Student: The binder covers a largely aromatic and aliphatic surface, formed by the target's helices and strands and dotted with charges. The target is a SWIM-type domain-containing protein from Nitrososphaerota.

Target sequence: MRYTRTQNTINVILRKGVKLHLFKPSNRRIWTIVGRNNEYWVDPENNFCSCKDYYFQTLSGKEKCYHLRIIDIAKRKKLIDSIEFSDDEYTIFLKALISDIYFSTTR

Starting minibinder sequence: MSKRDRRYQIFAKLKVIMADVAVDIARKFIAKYGNDTPEDDAAEAVKKRVKEVVKNDPDITDEFLKKNARFIEKFIRTALGALLPQ

Backbone model:
Amino acid sequence: MRYTRTQNTINVILRKGVKLHLFKPSNRRIWTIVGRNNEYWVDPENNFCSCKDYYFQTLSGKEKCYHLRIIDIAKRKKLIDSIEFSDDEYTIFLKALISDIYFSTTR
Amino acid sequence: MSKRDRRYQIFAKLKVIMADVAVDIARKFIAKYGNDTPEDDAAEAVKKRVKEVVKNDPDITDEFLKKNARFIEKFIRTALGALLPQ
């Protein structure tokens, strides 16, 4: 059986894979997409994603990836999983995302 | 392993270095400048320190840094934008 790109995108969204991490009391926000073995940092305002596809696309002059498109769709459909954290957790959480979990899967 | 996988492995090491440097530089600039932190100066400081850290790395060469310059700039600016006030 064939699966379309639209069906795969809907499945990611319905599994609540698009997450908004809200840090209190500053109201700073971090967007992520949950993958199989990792969690990707995605910044739609700066058109950035931490994933491998974005890295290689950016080397070729294209700042894009699949995850940036998924976030656009999830925002329009209001299908975002919001999770609250303390500001005390912000820098540690962000550093872990920036260092990218691909490194951790090679350990 | 493929050339593509090796290139990304080298870059994964660089990402960890850039993350560590960005956090440290942001902390130091916030302590000195507070809400008036000059983001452009912080970004240049990050780039300079990263170059110092990797100067003897046999894989993260000047040529590697040049080839990855667009992503390095984007990464550093996005990270500092998230770490600095405003």

How do they meet?

Tutor: Through the binder's first and third helices. All structures and binding effects here are computed, not measured, and may be mistaken. Each variant mutates the baseline, the best binder so far, and is compared with it.

Student: In helix 3, Thr78 rests against target Trp41, Asp43 and Phe48. What does threonine 78 to serine do?

Tutor: Predicted binding is about the same, so threonine stays. Serine keeps those neighbours and hydrogen-bonds to Asp43, perhaps offsetting the lost methyl group.

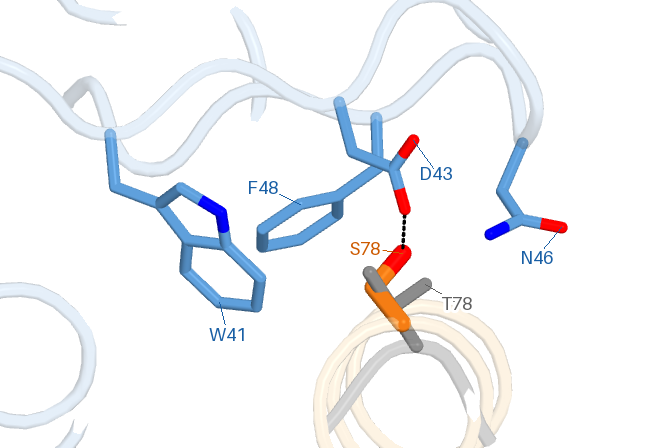
Threonine 78 to serine, with the old side chain gray, the new one orange, and target Trp41, Asp43 and Phe48 blue. Throughout, dashed lines are the polar contacts of just the one model drawn; the discussion ignores those that don't recur across predictions.

Student: Further along, Ala82 touches target Leu94, and its backbone hydrogen-bonds to target Tyr90. What about alanine 82 to valine?

Tutor: This variant is predicted to bind more tightly and becomes the baseline. Valine meets target Ile30, its backbone bond switches to target Arg28, and binder Tyr8 gains a hydrogen bond to the target's Ser50 backbone. A little more hydrophobic bulk may seat the whole binder better.

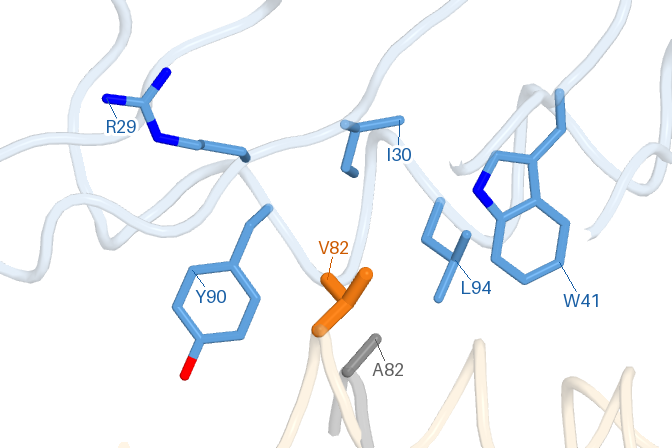
Alanine 82 to valine, near target Ile30, Tyr90 and Leu94.

Student: In helix 1, Arg7 lies against target Tyr55. And arginine 7 to glutamine?

Tutor: Expected binding hardly changes, and the baseline stands. Glutamine keeps the contact and adds a hydrogen bond to Tyr55, which may merely replace one with water.

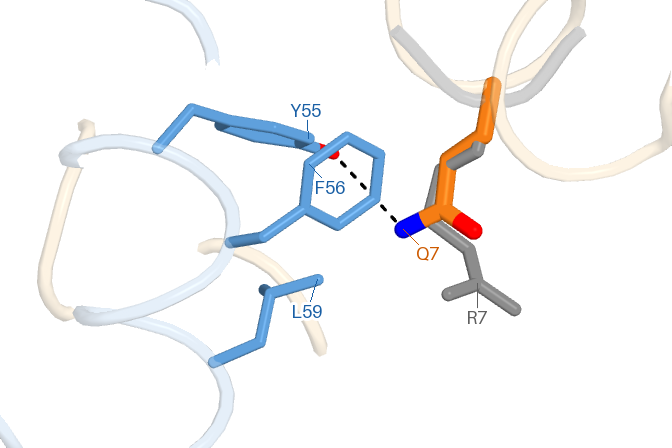
Arginine 7 to glutamine, beside target Tyr55 and Phe56.

Student: Val16 in helix 1 contacts target Tyr102, while Arg70 in helix 3 touches target Thr58 and Gly61 and pairs with Glu63. What of valine 16 to asparagine with arginine 70 to phenylalanine?

Tutor: The pair is predicted to bind more weakly and is dropped. Asn16 still meets Tyr102, and Phe70 touches Thr58 and Glu63 without the salt bridge. Either the lost charge or a polar group against the tyrosine ring could be responsible.

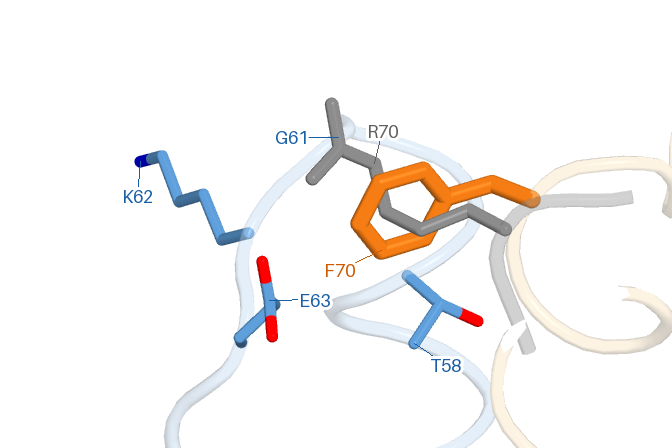
Arginine 70 to phenylalanine, near target Thr58, Gly61 and Glu63.

Student: Tyr8 nestles among target Lys52, Tyr55, Phe56 and Thr105, hydrogen-bonding to the Ser50 and Lys52 backbones. Leu84, in a loop, bonds through its backbone to target Arg28. How does tyrosine 8 to glutamine with leucine 84 to methionine fare?

Tutor: It is predicted to bind far more weakly, so neither is kept. No reliable arrangement of the complex emerges. I suspect the loss of the well-embedded tyrosine, though the mutations aren't separated.

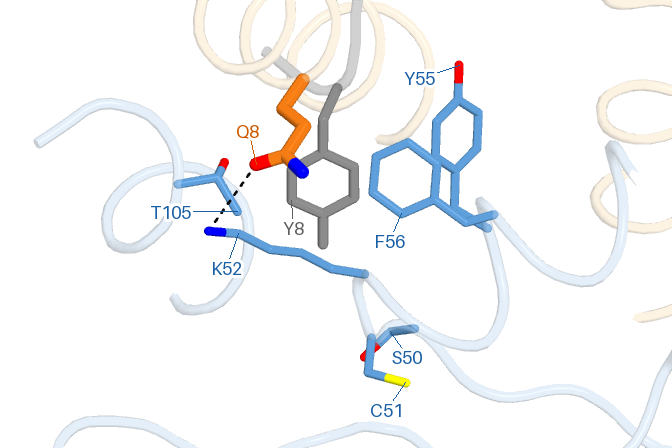
Tyrosine 8 to glutamine, with target Ser50, Lys52, Tyr55 and Phe56.

Student: Lys13 grazes target Tyr102, and Asn68 in helix 3 sits against target Tyr55, hydrogen-bonding to it. What about lysine 13 to leucine plus asparagine 68 to valine?

Tutor: Much weaker binding is predicted, and both are discarded. Leu13 has no lasting contact, Val68 only brushes target Tyr55 and Leu59, and binder Asp5 loses its salt bridge to target Lys52. Valine's side chain cannot hydrogen-bond, which may contribute.

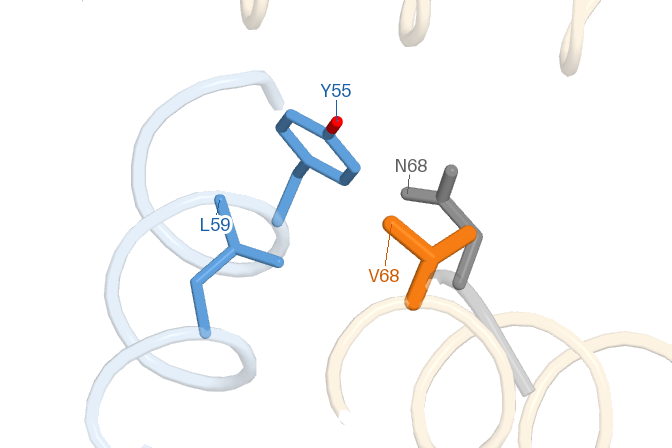
Asparagine 68 to valine, beside target Tyr55 and Leu59.

Student: Phe64 in helix 3 scarcely reaches target Tyr55. What happens with phenylalanine 64 to valine?

Tutor: The variant is predicted to bind more weakly, so phenylalanine remains. Valine makes no stable contact, and binder Arg4, Asp5 and Arg7 lose contacts with target Phe56, Lys52 and Tyr55, respectively. The ring may help position helix 1.

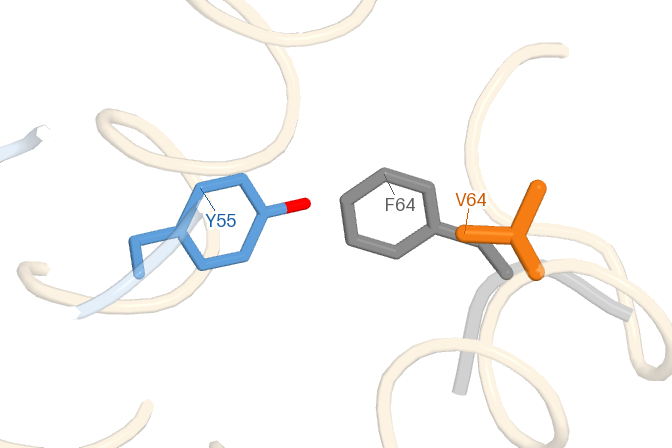
Phenylalanine 64 to valine, near target Tyr55.

Student: Lys74 lies on target Phe48, bonds to the Asn46 backbone and forms a salt bridge with Glu63. Binder Ala79 skims target Trp41 and Leu94. And lysine 74 to histidine with alanine 79 to lysine?

Tutor: Predicted binding falls sharply, with no dependable placement of the binder, and the baseline holds. Histidine probably lacks the reach and charge for Glu63, while Lys79 may force a charge into hydrophobic surroundings. Either could suffice.

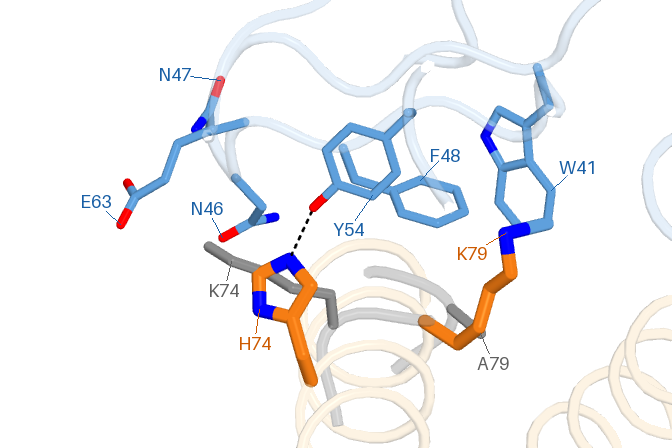
Lysine 74 to histidine and alanine 79 to lysine, with target Trp41, Asn46, Phe48 and Glu63.

Student: Ala12 in helix 1 sits against target Tyr102 and Thr105. What does alanine 12 to isoleucine give?

Tutor: Weaker predicted binding, so alanine stays. Isoleucine touches the same residues, but binder Tyr8 loses its bond to target Ser50, and binder Phe75 leaves target Ile98. The extra bulk may nudge the binder out of position.

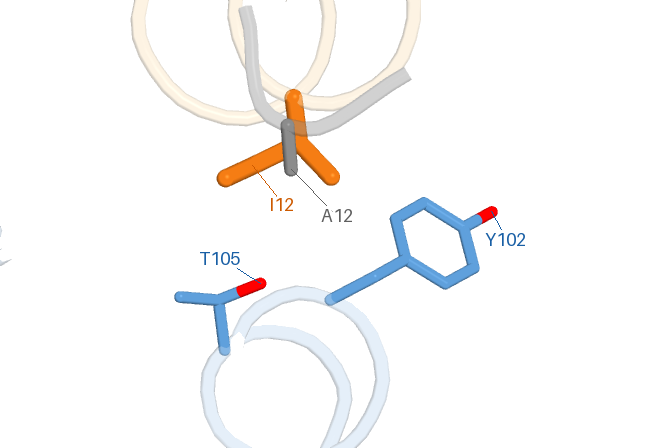
Alanine 12 to isoleucine, beside target Tyr102 and Thr105.

Student: Its neighbour Phe11 leans on target Tyr55. How about phenylalanine 11 to methionine?

Tutor: That is predicted to bind more tightly and is carried forward. Methionine also lies against Tyr55, so the contacts don't explain the gain, though a flexible chain might fit better.

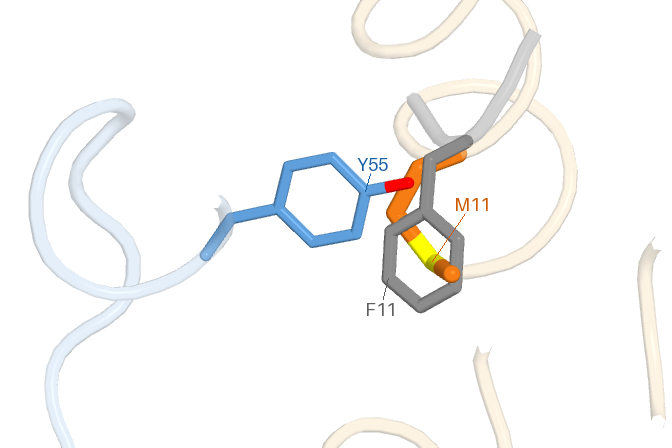
Phenylalanine 11 to methionine, beside target Tyr55.

Student: Phe75 in helix 3 contacts target Trp41, Phe48 and Ile98. What follows from phenylalanine 75 to lysine?

Tutor: The binder is predicted to bind far more weakly, and the mutation is rejected. It docks differently, with Lys75 forming a salt bridge to target Asp100. The hydrophobic patch presumably cannot accommodate a buried charge.

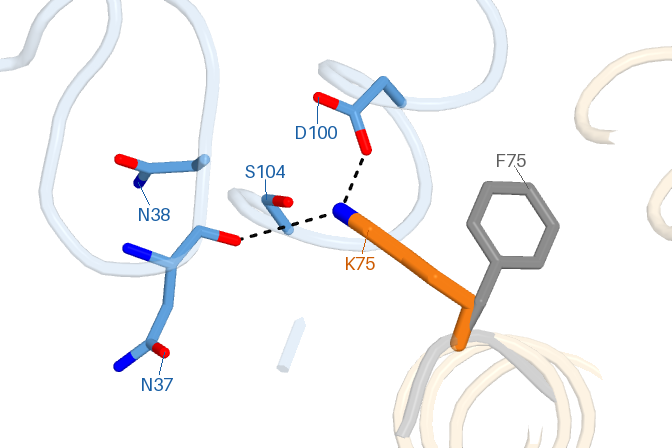
Phenylalanine 75 to lysine, with the old binder overlaid on the new pose, near target Asn37, Asn38, Asp100 and Ser104.

Student: Val82 touches target Ile30 and bonds through its backbone to target Arg28. What about valine 82 to tryptophan?

Tutor: Modelled binding is much weaker, so valine stays. Tryptophan keeps those contacts and also reaches target Trp41, Tyr90, Leu94 and Leu97, but binder Tyr8 loses its hydrogen bonds to the target backbone. A large ring here may lever helix 1 away.

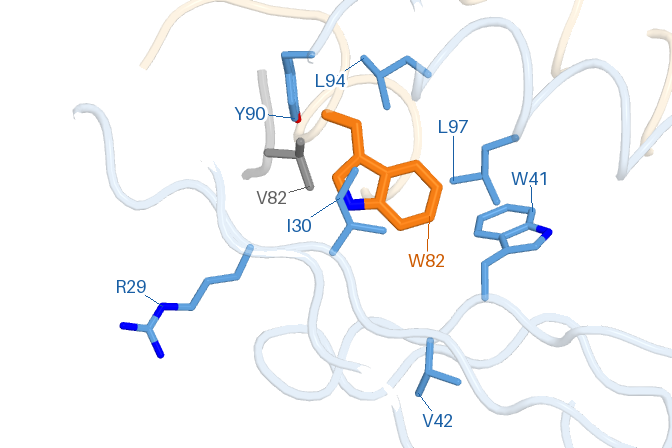
Valine 82 to tryptophan, among target Ile30, Trp41, Tyr90, Leu94 and Leu97.

Student: With Phe64 just reaching target Tyr55, and Phe75 on that hydrophobic patch, what of phenylalanine 64 to valine plus phenylalanine 75 to aspartate?

Tutor: Together they are predicted to bind far more weakly, and neither is adopted. No trustworthy complex appears. Val64 is already unfavorable alone, and burying a carboxylate probably adds to the cost.

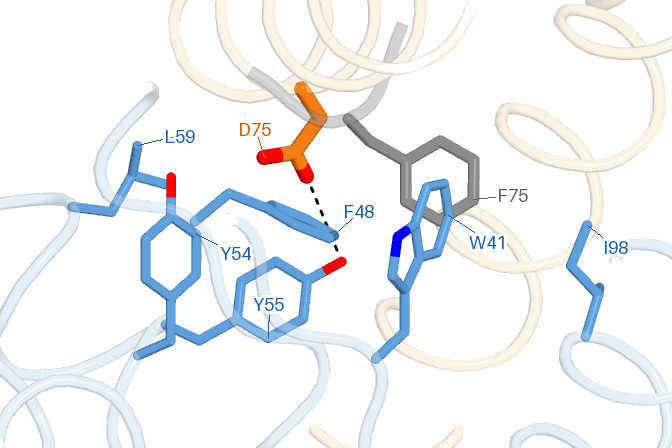
Phenylalanine 75 to aspartate, with target Trp41, Phe48 and Ile98.

Student: Back at Arg7, against target Tyr55, what does arginine 7 to lysine do?

Tutor: Predicted affinity is essentially unchanged, leaving the baseline in place. Lysine only grazes Tyr55, suggesting that arginine's contact contributes little.

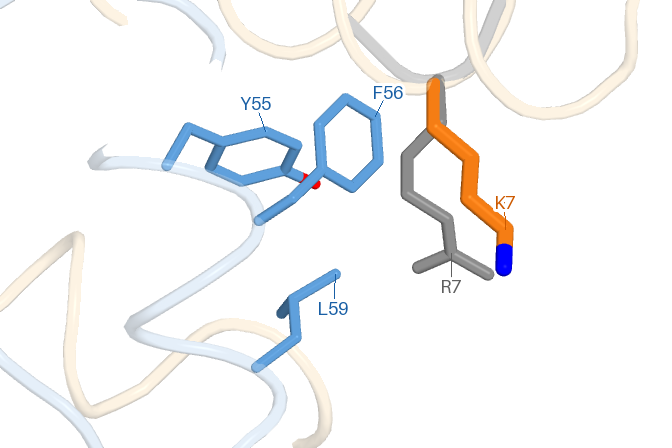
Arginine 7 to lysine, near target Tyr55 and Phe56.

Student: Met11 meets target Tyr55, and Thr78 meets target Trp41, Asp43, Asn46 and Phe48. And methionine 11 to leucine with threonine 78 to asparagine?

Tutor: This is predicted to bind about as tightly as the baseline, which stays. Leucine still covers Tyr55, while asparagine keeps threonine's neighbours and hydrogen-bonds to Asn46. Both could be tolerated, or their effects could cancel.

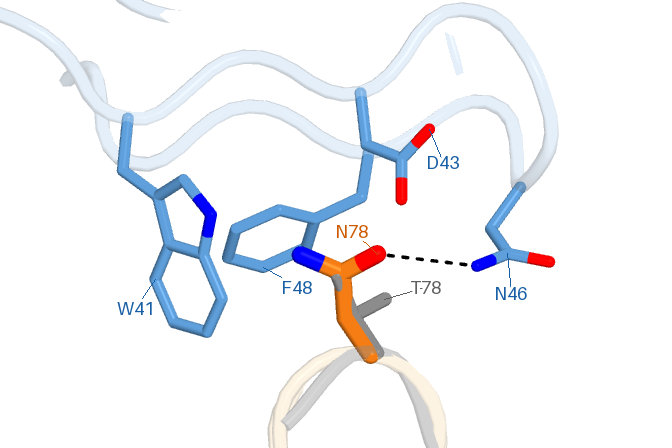
Threonine 78 to asparagine, with target Trp41, Asp43, Asn46 and Phe48.

Student: Arg7 rests on target Tyr55, and Leu84 now only brushes target Arg28. What about arginine 7 to asparagine with leucine 84 to lysine?

Tutor: A large loss of binding is predicted, so both are left behind. Each new residue touches its partner only lightly. Binder Val82 trades its bond to target Arg28 for one to Tyr90, and binder Tyr8 loses its bond to target Ser50. The binder seems to shift, but which mutation causes that is unclear.

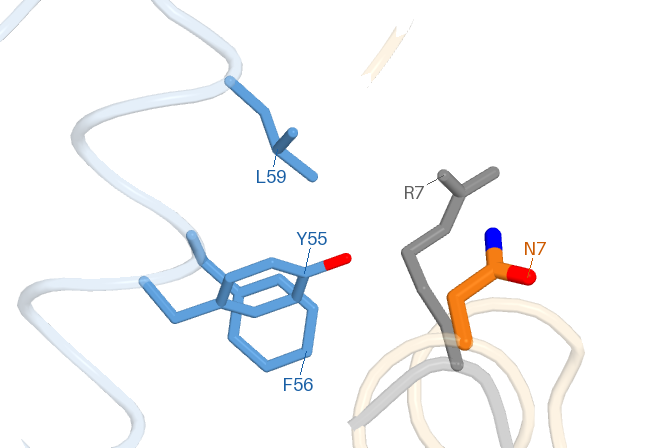
Arginine 7 to asparagine, near target Tyr55 and Leu59.

Student: Val23 in helix 1 contacts target Thr91 and Lys95. What if valine 23 to isoleucine accompanies arginine 7 to glutamine, beside target Tyr55?

Tutor: The combination is predicted to bind more tightly and becomes the baseline. Gln7 hydrogen-bonds to Tyr55, and Ile23 keeps valine's partners. Glutamine alone is neutral on an earlier baseline, so fuller packing by isoleucine is plausible, but the two may act together.

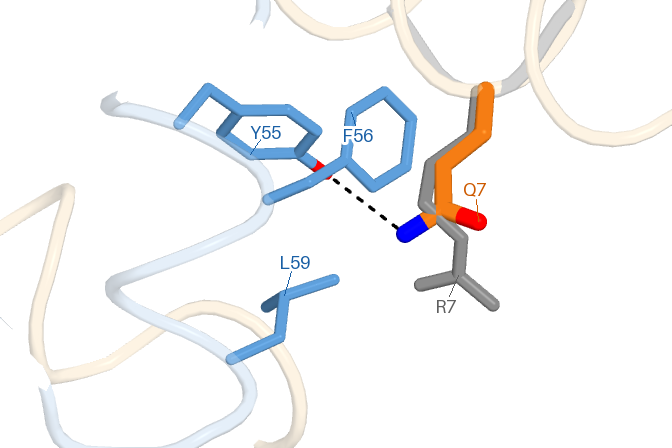
Arginine 7 to glutamine, with target Tyr55, Phe56 and Leu59.

Student: Thr78 still rests on target Trp41, Asp43 and Phe48. How does threonine 78 to asparagine fare alone?

Tutor: It is predicted to bind more weakly, so threonine remains. Asparagine keeps those contacts, this time without bonding to target Asn46, and binder Ile23 loses touch with target Lys95. The amide may be tolerable only with a bonding partner, or Leu11 may compensate in the earlier pair.

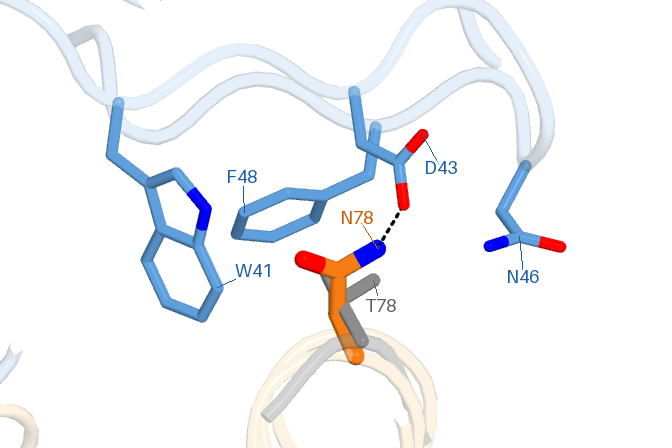
Threonine 78 to asparagine, beside target Trp41, Asp43 and Phe48.

Student: Which design is best overall?

Tutor: The one carrying Gln7, Met11, Ile23 and Val82. It has a confidently modelled interface and is predicted to bind far more tightly than the start.

Its sequence: MSKRDRQYQIMAKLKVIMADVAIDIARKFIAKYGNDTPEDDAAEAVKKRVKEVVKNDPDITDEFLKKNARFIEKFIRTALGVLLPQ

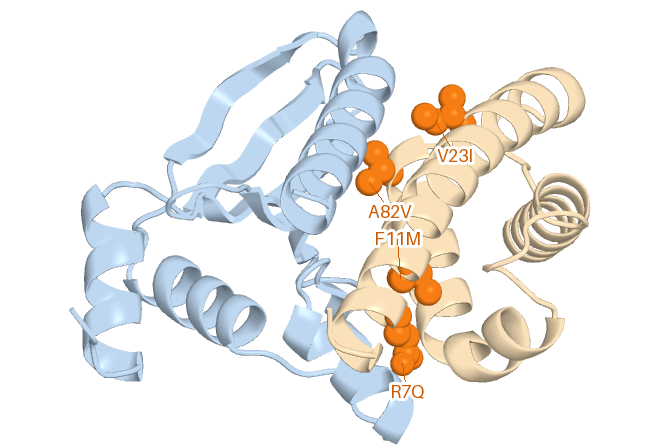
The final complex, with the target pale blue, the binder pale orange and side chains that differ from the start as orange spheres.

Student: So what does this target want from a binder?

Tutor: The predictions favor an aromatic centre with polar anchors around it. On helix 3, Phe71 covers target Phe48, Tyr54 and Tyr55, and Phe75 covers target Trp41, Phe48 and Ile98. Beside them, they favor the long, positive Arg70 and Lys74 facing target Glu63, and Asn68 bonding to target Tyr55. On helix 1, Tyr8 supplies both a ring and hydrogen bonds to the target backbone. Support for these anchors comes from paired mutations, and for Phe71 from contacts alone.

Elsewhere on the binder, they favor a close match in size: small at 12 and 78, flexible and hydrophobic at 11, valine at 82, isoleucine at 23 alongside glutamine at 7, and a supporting ring at 64. They argue against charge at 75 and against large side chains at 12 or 82, where local crowding seems to cost contacts across the interface.